Designing a minibinder against RecX

The target is the regulatory protein RecX from Nitrospirota, possibly a single domain of it: MNPIKNKKRTNSRSKDFEGDDRNTLESALKHAFRLLGYRDRSEKEMFEKLMQKGFSAEVAGNAVAYFKERDFINDRRFAGILKKDAVERKYLGRRGTRAYMINKGISGDIADEILGDEDNYLDTARNFVEKKLKGLKKCDEETIRRRLWGMLARRGFSYGTINRTLKSFDLKEE

The starting minibinder is: MLEELLEFIKMFLDPENIGPILRLLIRFIKRAKEKGEKLSDEEQKMLRELAKEVQEIIKKEDE

Folding the sequences together gives this model.
Amino acid sequence: MNPIKNKKRTNSRSKDFEGDDRNTLESALKHAFRLLGYRDRSEKEMFEKLMQKGFSAEVAGNAVAYFKERDFINDRRFAGILKKDAVERKYLGRRGTRAYMINKGISGDIADEILGDEDNYLDTARNFVEKKLKGLKKCDEETIRRRLWGMLARRGFSYGTINRTLKSFDLKEE
Amino acid sequence: MLEELLEFIKMFLDPENIGPILRLLIRFIKRAKEKGEKLSDEEQKMLRELAKEVQEIIKKEDE
């Protein structure tokens, strides 16, 4: 029961279009199109954005399906874009890249398909270490090894990848 | 393909989405060039037609 209409002065961001003339596929497509114009988006993110805008689950789902059918939304393509960003800009390991993809709405199955093998992340780890060594020049070797280990671990590199990387810089774990 | 994108764009072209439309087109064209694809004569014609329609929308906004 709704004894009183929702007050206009609330700071709610949700405008529920359910039962409203604006809850139409056409309106959802127009809004989604603007979002896609700025960048690629996952199916999950687009659905969530349309729900947040106030479209019903049915209308939002139909809009997402419309864009999927026409390749405007493509989670495998988006996962590839996210992988490149994770590796080249964020210096993330395999586990870190996977978490990044999941956070952007990519399913675990698609993420696992795109991530590749752990060996694919060795160059990323080496590039990260080369970048960070300049700032550690005044530290002793044990301090350098310990700090780099922590930085790499936090980015989601595996133990094996971290060990191989540090070995290649003569910072082998004892 | 670009043809499907252009057909979709014609359905939703309006003053509020000209910017997003142009960004999306640029992204698709860059993606095609990275794959070594060239625009067909038909695709070039469709892009010229879209450019005219954008110009008409801009003129209406200046009225």
């Amino acid at each position: 029961m709704n004894p009183i209409k929702n007050k206009k002065r609330t700071n709610s961001r949700s405008k529920d279009f359910e039962g409203d003339d604006r809850n139409t596929l056409e309106s959802a497509l127009k809004h989604a199109f603007r979002l896609l114009g700025y960048r690629d988006r996952s199916e999950k993110e687009m659905f969530e954005k349309l729900m947040q805008k106030g479209f019903s689950a049915e209308v939002a789902g139909n809009a997402v399906a419309y864009f999927k059918e026409r390749d405007f939304i493509n989670d495998r393509r988006f996962a590839g874009i996210l992988k490149k960003d994770a590796v080249e800009r964020k210096y993330l390991g395999r586990r870190g890249t996977r978490a990044y993809m999941i956070n952007k709405g990519i399913s675990g199955d698609i993420a696992d398909e795109i991530l590749g093998d752990e060996d694919n992340y060795l160059d990323t780890a080496r590039n990260f270490v080369e970048k960070k060594l300049k700032g550690l020049k005044k530290c002793d070797e044990e301090t350098i090894r310990r700090r780099l280990w922590g930085m790499l671990a936090r980015r989601g590199f595996s133990y094996g990848t971290i060990n191989r990387t540090l070995k290649s810089f003569d910072l082998k774990e004892e | 393909m670009l043809e499907e994108l252009l057909e979709f764009i014609k359905m939703f072209l309006d003053p509020e989405n000209i910017g997003p439309i142009l960004r999306l087109l640029i992204r698709f064209i860059k993606r095609a060039k990275e794959k070594g694809e060239k625009l067909s004569d038909e695709e070039q014609k469709m892009l010229r037609e879209l450019a005219k329609e954008v110009q008409e929308i801009i003129k209406k906004e200046d009225e």

All structures and binding changes described here are a computer model's predictions, not experimental observations.

What happens when the binder takes F8Y in its first helix and R27T in its second? The pair comes out behind the starting design in the prediction. In that design, our first parent, F8 sits among the target's F33, Y66, F67 and F72, while R27 hydrogen-bonds to the backbone of L36 and G37, leans on R39 and forms a salt bridge with D40. The variant cannot be placed reliably. A hydroxyl may suit the aromatic patch poorly, and threonine is probably too short to replace arginine.

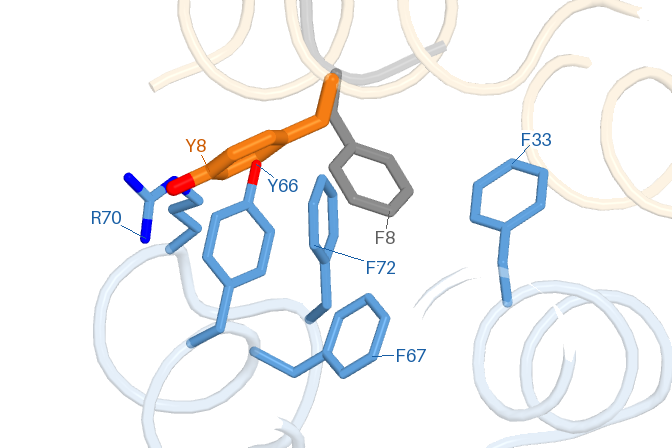
F8Y is overlaid on the parent's pose near target F33, Y66, F67 and F72, with the old side chain gray, the new one orange and target residues blue. Dashes in these pictures mark polar contacts in a single prediction; some don't hold up in repeat predictions, and the text doesn't count them.

How does L24A, in the second helix, fare on its own? It is a predicted loss, and the parent stays. The binder's L24 rests against the target's F33, and with alanine the model finds no convincing arrangement of the complex. A methyl group presumably covers too little of that ring.

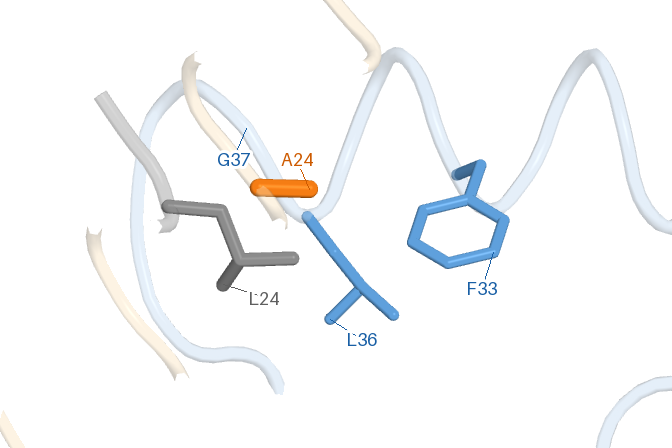
L24A is shown with target F33, L36 and G37.

And L24K together with R31H? The modelled interaction gets weaker, again with no dependable pose. Lysine puts a charge where leucine met the target's F33. Histidine, shorter than arginine and mostly neutral, is unlikely to keep R31's salt bridge to target D40, although it might ease the repulsion from nearby R77. Either substitution could be responsible.

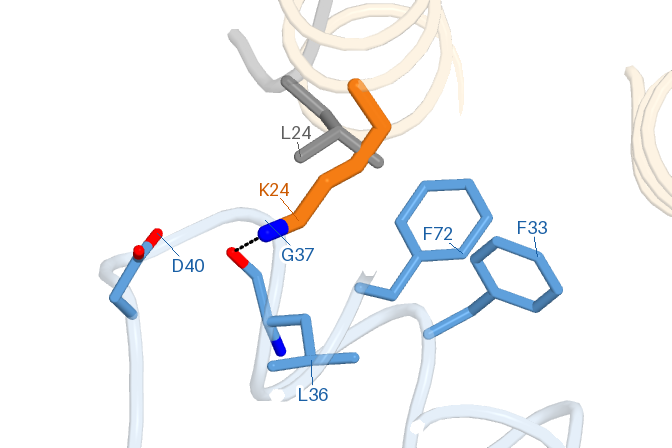
L24K appears beside target F33, L36, G37, D40 and F72.

What does E16R, a charge reversal at the start of the second helix, do? The prediction is essentially unchanged, and the parent is retained. The binder's E16 forms a salt bridge with the target's R34, whereas R16 only grazes it. That bridge apparently contributes little, perhaps because water competes well for exposed charges.

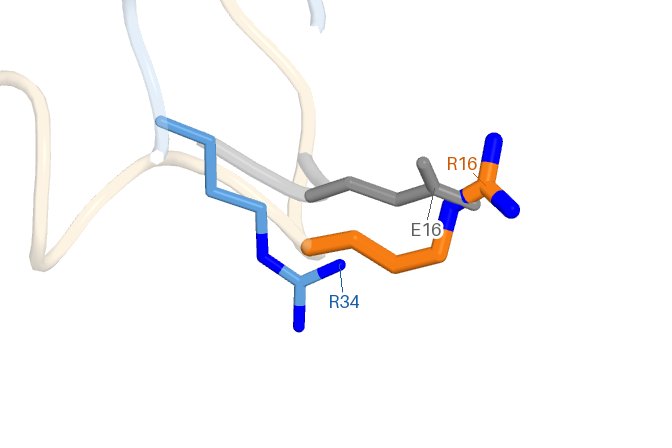
E16R is drawn with target R34.

What about F8L and M11R, both in the first helix? They bring a large predicted gain, and this design becomes the parent. L8 keeps phenylalanine's contacts with the target's F33, Y66 and F72, giving up F67. Where M11 merely brushed Y66, R11 makes a salt bridge with target E26, and the binder's F12 now reaches F33 as well. Leucine may let the helix settle better while arginine adds a charge pair, but the round cannot divide the credit.

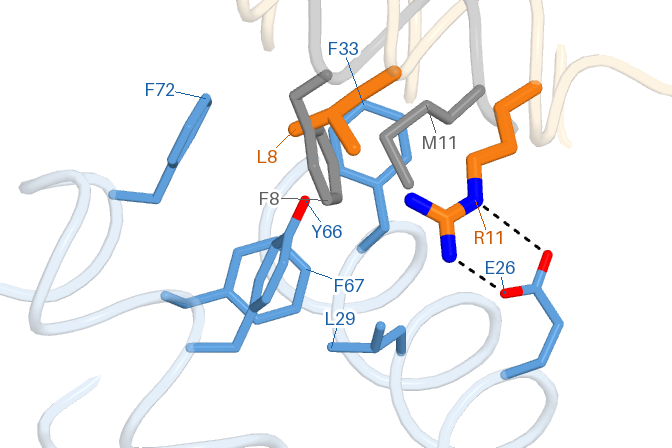
F8L and M11R are shown among target E26, L29, F33, Y66, F67 and F72.

How do N17K and F28G, in the second helix, compare with this new parent? They come out far behind in the prediction. The parent's N17 lies against the target's R34, and its F28 against F72; the variant has no trustworthy placement. Lysine would bring positive charge close to an arginine, while glycine removes an aromatic ring and tends to loosen a helix. Both are plausible costs.

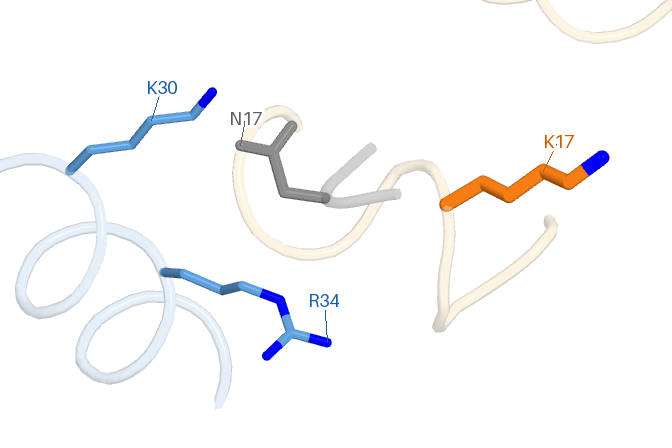
N17K is superimposed on the parent's pose near target K30 and R34.

Next, what comes of L5A with R27K, a substitution in each helix? The result is a predicted loss. A5 still touches the target's F72 but lacks leucine's contact with F33. K27 preserves the salt bridge to D40, yet drops the hydrogen bonds to the L36 and G37 backbone and the contact with R39. The binder's R31 gains a hydrogen bond to the backbone of target D71, evidently too little compensation. Arginine's branched tip seems to offer more than charge, though L5A may share the blame.

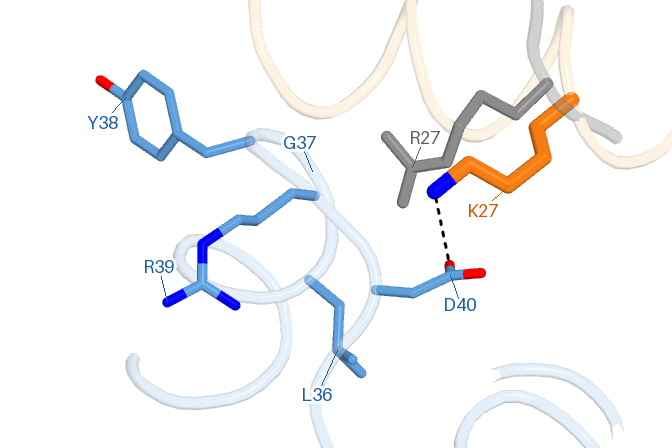
R27K is pictured with target L36, G37, Y38, R39 and D40.

Suppose the first helix receives I9A and F12E: what then? The modelled interaction weakens. A9 still meets the target's F33, as isoleucine did. E12 keeps K30 and F33 but loses phenylalanine's contacts with E26 and L29. Elsewhere, binder L24 picks up L36, but L8 leaves Y66, N17 leaves R34, and the R11 bridge to E26 breaks. A carboxylate may be unwelcome beside the acidic E26 and the nonpolar L29, although this round does not isolate it.

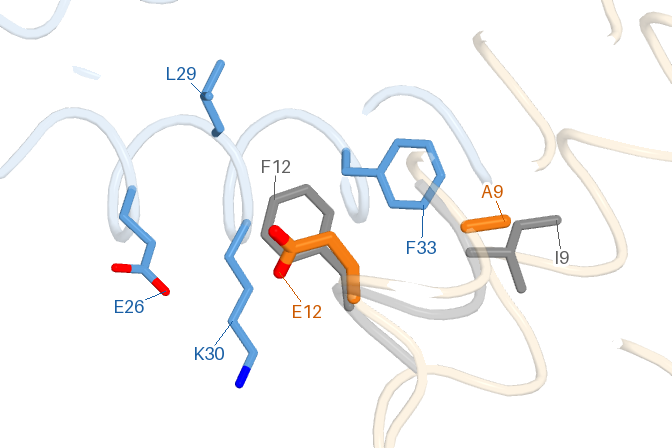
F12E and I9A are shown facing target E26, L29, K30 and F33.

Where do L5Y and R23N leave the design? Far behind the parent in the prediction. Y5 contacts the target's F72 but, unlike leucine, misses F33. R23 only skimmed G37 and Y38, and N23 just skims G37. Binder F28 loses F72 as L24 gains it, and F12 loses E26. The bulkier tyrosine may disturb the packing around F72, but a cost from R23N cannot be excluded.

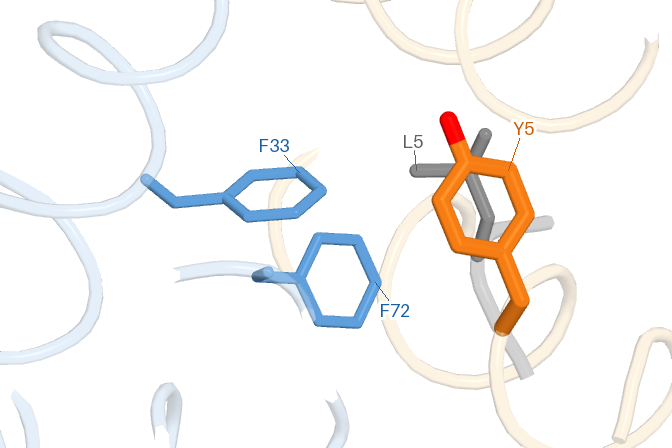
L5Y is drawn beside target F33 and F72.

What if F12E is paired with I9G? The predicted loss is large. In the parent both positions touch the target's F33, with F12 also spanning E26, L29 and K30; the variant's position on the target is uncertain. It differs from the I9A and F12E design only at position 9, so in this setting glycine fares worse than alanine, perhaps because it destabilizes the helix.

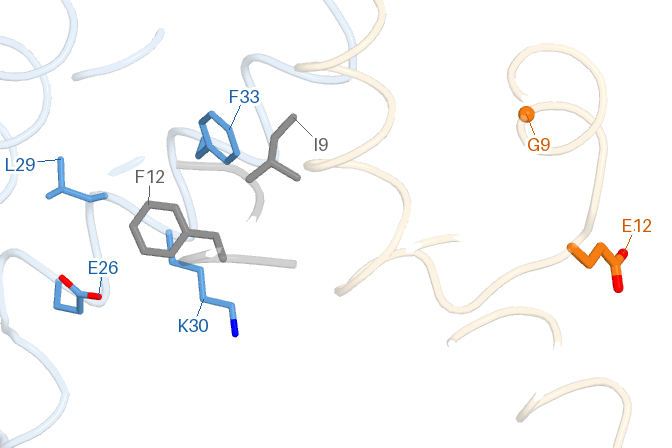
F12E and I9G are laid over the parent's pose by target E26, L29, K30 and F33.

What follows from the neighbouring substitutions R27N and F28Y? The modelled interaction gets much weaker. R27's links to the target's L36, G37, R39 and D40 disappear, as does F28's contact with F72, and neither replacement holds a lasting contact. Binder N17 also slips off R34. Asparagine probably lacks the reach, and tyrosine's hydroxyl may shift the ring out of place; their effects cannot be separated.

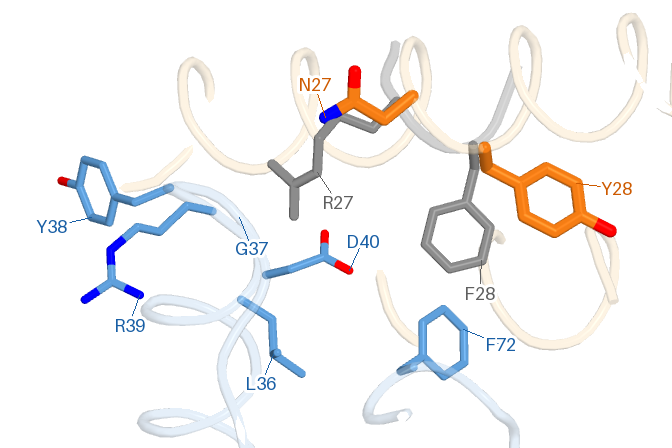
R27N and F28Y appear with target L36, G37, Y38, R39, D40 and F72.

How is L8Y with R27E received? This pair falls far behind in the prediction, and no credible complex emerges. Tyrosine brings bulk and a polar group where L8 fits against the target's F33, Y66 and F72. Glutamate would face the like-charged D40 and cannot donate arginine's hydrogen bonds to the backbone. Both tests of tyrosine at position 8 also change R27, so its own cost is unknown.

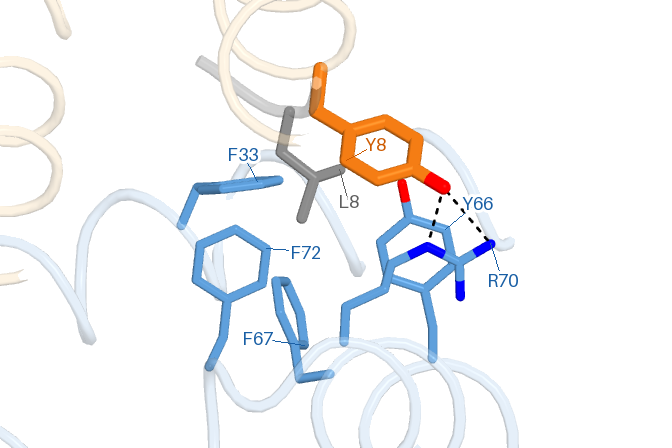
L8Y is shown among target F33, Y66, F67, R70 and F72.

What does L25I, exchanging isomers in the second helix, produce? A large predicted loss. Neither residue makes a persistent contact with the target, and the only contact lost is between binder N17 and target R34, which hardly explains the result. Isoleucine branches closer to the backbone and might upset the binder's own packing.

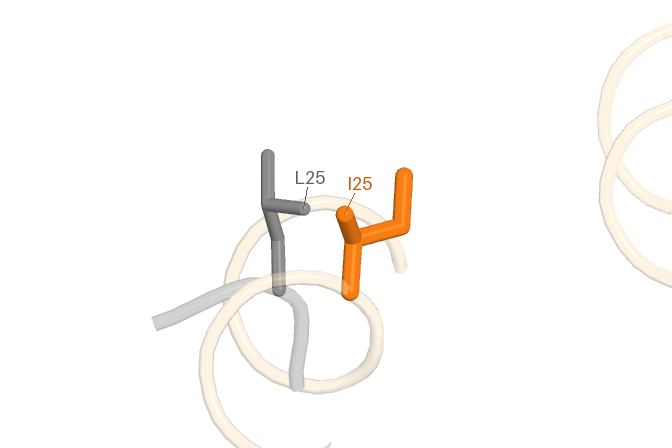
L25I is shown alone, with no target residue near enough to draw.

And E4Q, early in the first helix? The prediction stays about level, so the parent is kept. Glutamate and glutamine both make only glancing contact with the target's R70 and F72. The negative charge seems dispensable in this parent.

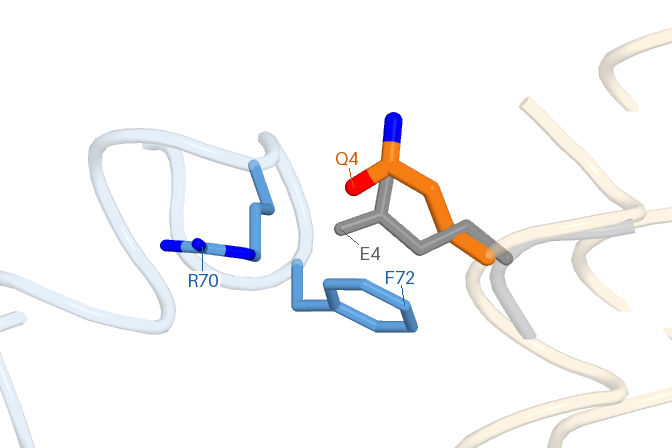
E4Q is pictured near target R70 and F72.

What is the effect of D14Y, in the loop between the helices? It comes out behind in the prediction. The binder's D14 forms a salt bridge with the target's K30, while Y14 simply lies against that lysine. Nonpolar contact appears to be a poor trade for this charge pair, and aspartate may also suit the turn better.

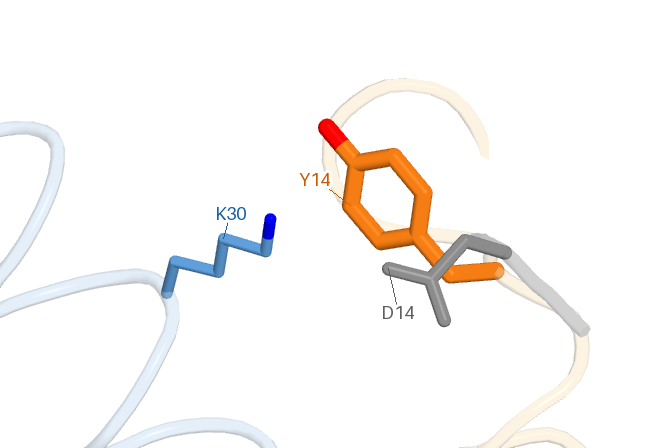
D14Y is drawn with target K30.

Returning to position 24, how does L24R perform? The modelled interaction becomes far weaker. Leucine sits against the target's F33 and G37. Arginine abandons both for a salt bridge with D40, which also brings it near the positive R77, and binder F28 loses F72. Taken with the alanine and lysine variants, this suggests the site needs a sizeable nonpolar side chain that a new salt bridge cannot replace.

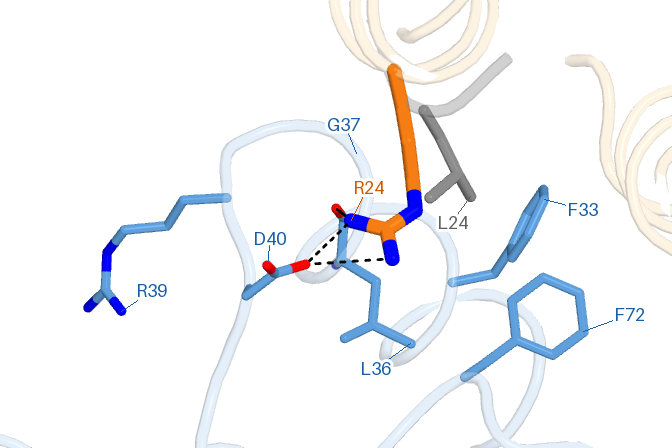
L24R is shown with target F33, L36, G37, R39, D40 and F72.

What happens with I9S alone, in the first helix? It is a predicted gain and becomes the parent. Isoleucine presses on the target's F33, whereas serine hardly reaches it. Meanwhile binder M1 gains contact with D71, E16 forms a backbone hydrogen bond with R34, and N17 hydrogen-bonds to R34 too, although F12 loses E26. The smaller residue may let the binder seat itself differently. Since isoleucine is dispensable, F12E looks the likelier cause of the earlier loss alongside I9A.

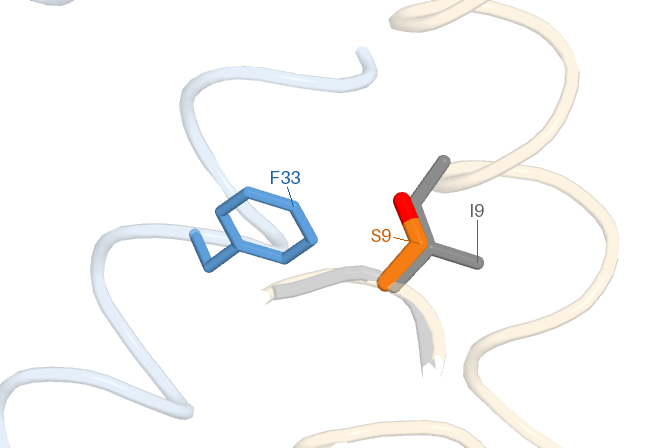
I9S appears beside target F33.

The best design overall carries F8L, I9S and M11R. It comes out far ahead of the start in the prediction, with a confidently modelled interface, and its sequence is: MLEELLELSKRFLDPENIGPILRLLIRFIKRAKEKGEKLSDEEQKMLRELAKEVQEIIKKEDE

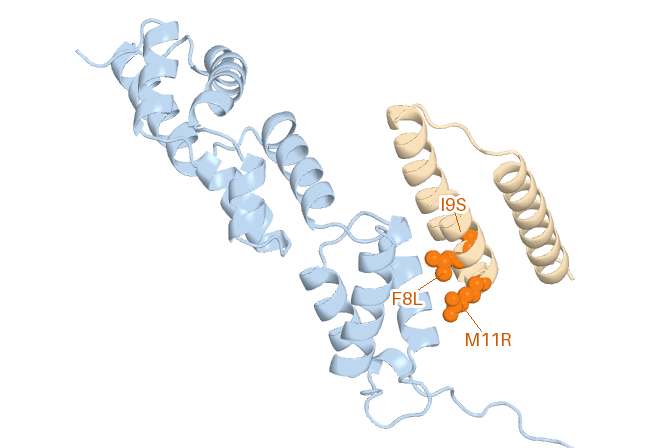
The whole final complex is shown with the target pale blue, the binder pale orange and the side chains that differ from the start as orange spheres.

So what does this target want from a binder? The predictions favor nonpolar coverage of its F33 and F72. Binder L5 and L8 touch both, with L8 also reaching Y66; F12, I21 and L24 gather around F33, and F28 meets F72. The case for leucine is clearest at position 24, where single substitutions test it. Positions 5, 8, 12 and 28 change only in pairs, and I21 is untested. At position 9, small serine is preferred to isoleucine.

Around this core, the predictions favor matching charges: binder R11 with target E26, D14 with K30, and R27 and R31 with D40. R27 also hydrogen-bonds to the target's backbone, and every variant replacing it is a predicted loss, though always with a second substitution. N17 supplies a neutral hydrogen-bonding partner for R34, while positions 4 and 16 tolerate the changes tried.

The predictions argue against alanine or a positive charge at 24, tyrosine at 14 and, more tentatively, glutamate at 12, tyrosine at 5, 8 or 28, and glycine within the helices. They also favor keeping leucine at 25, even though it makes no steady contact with the target.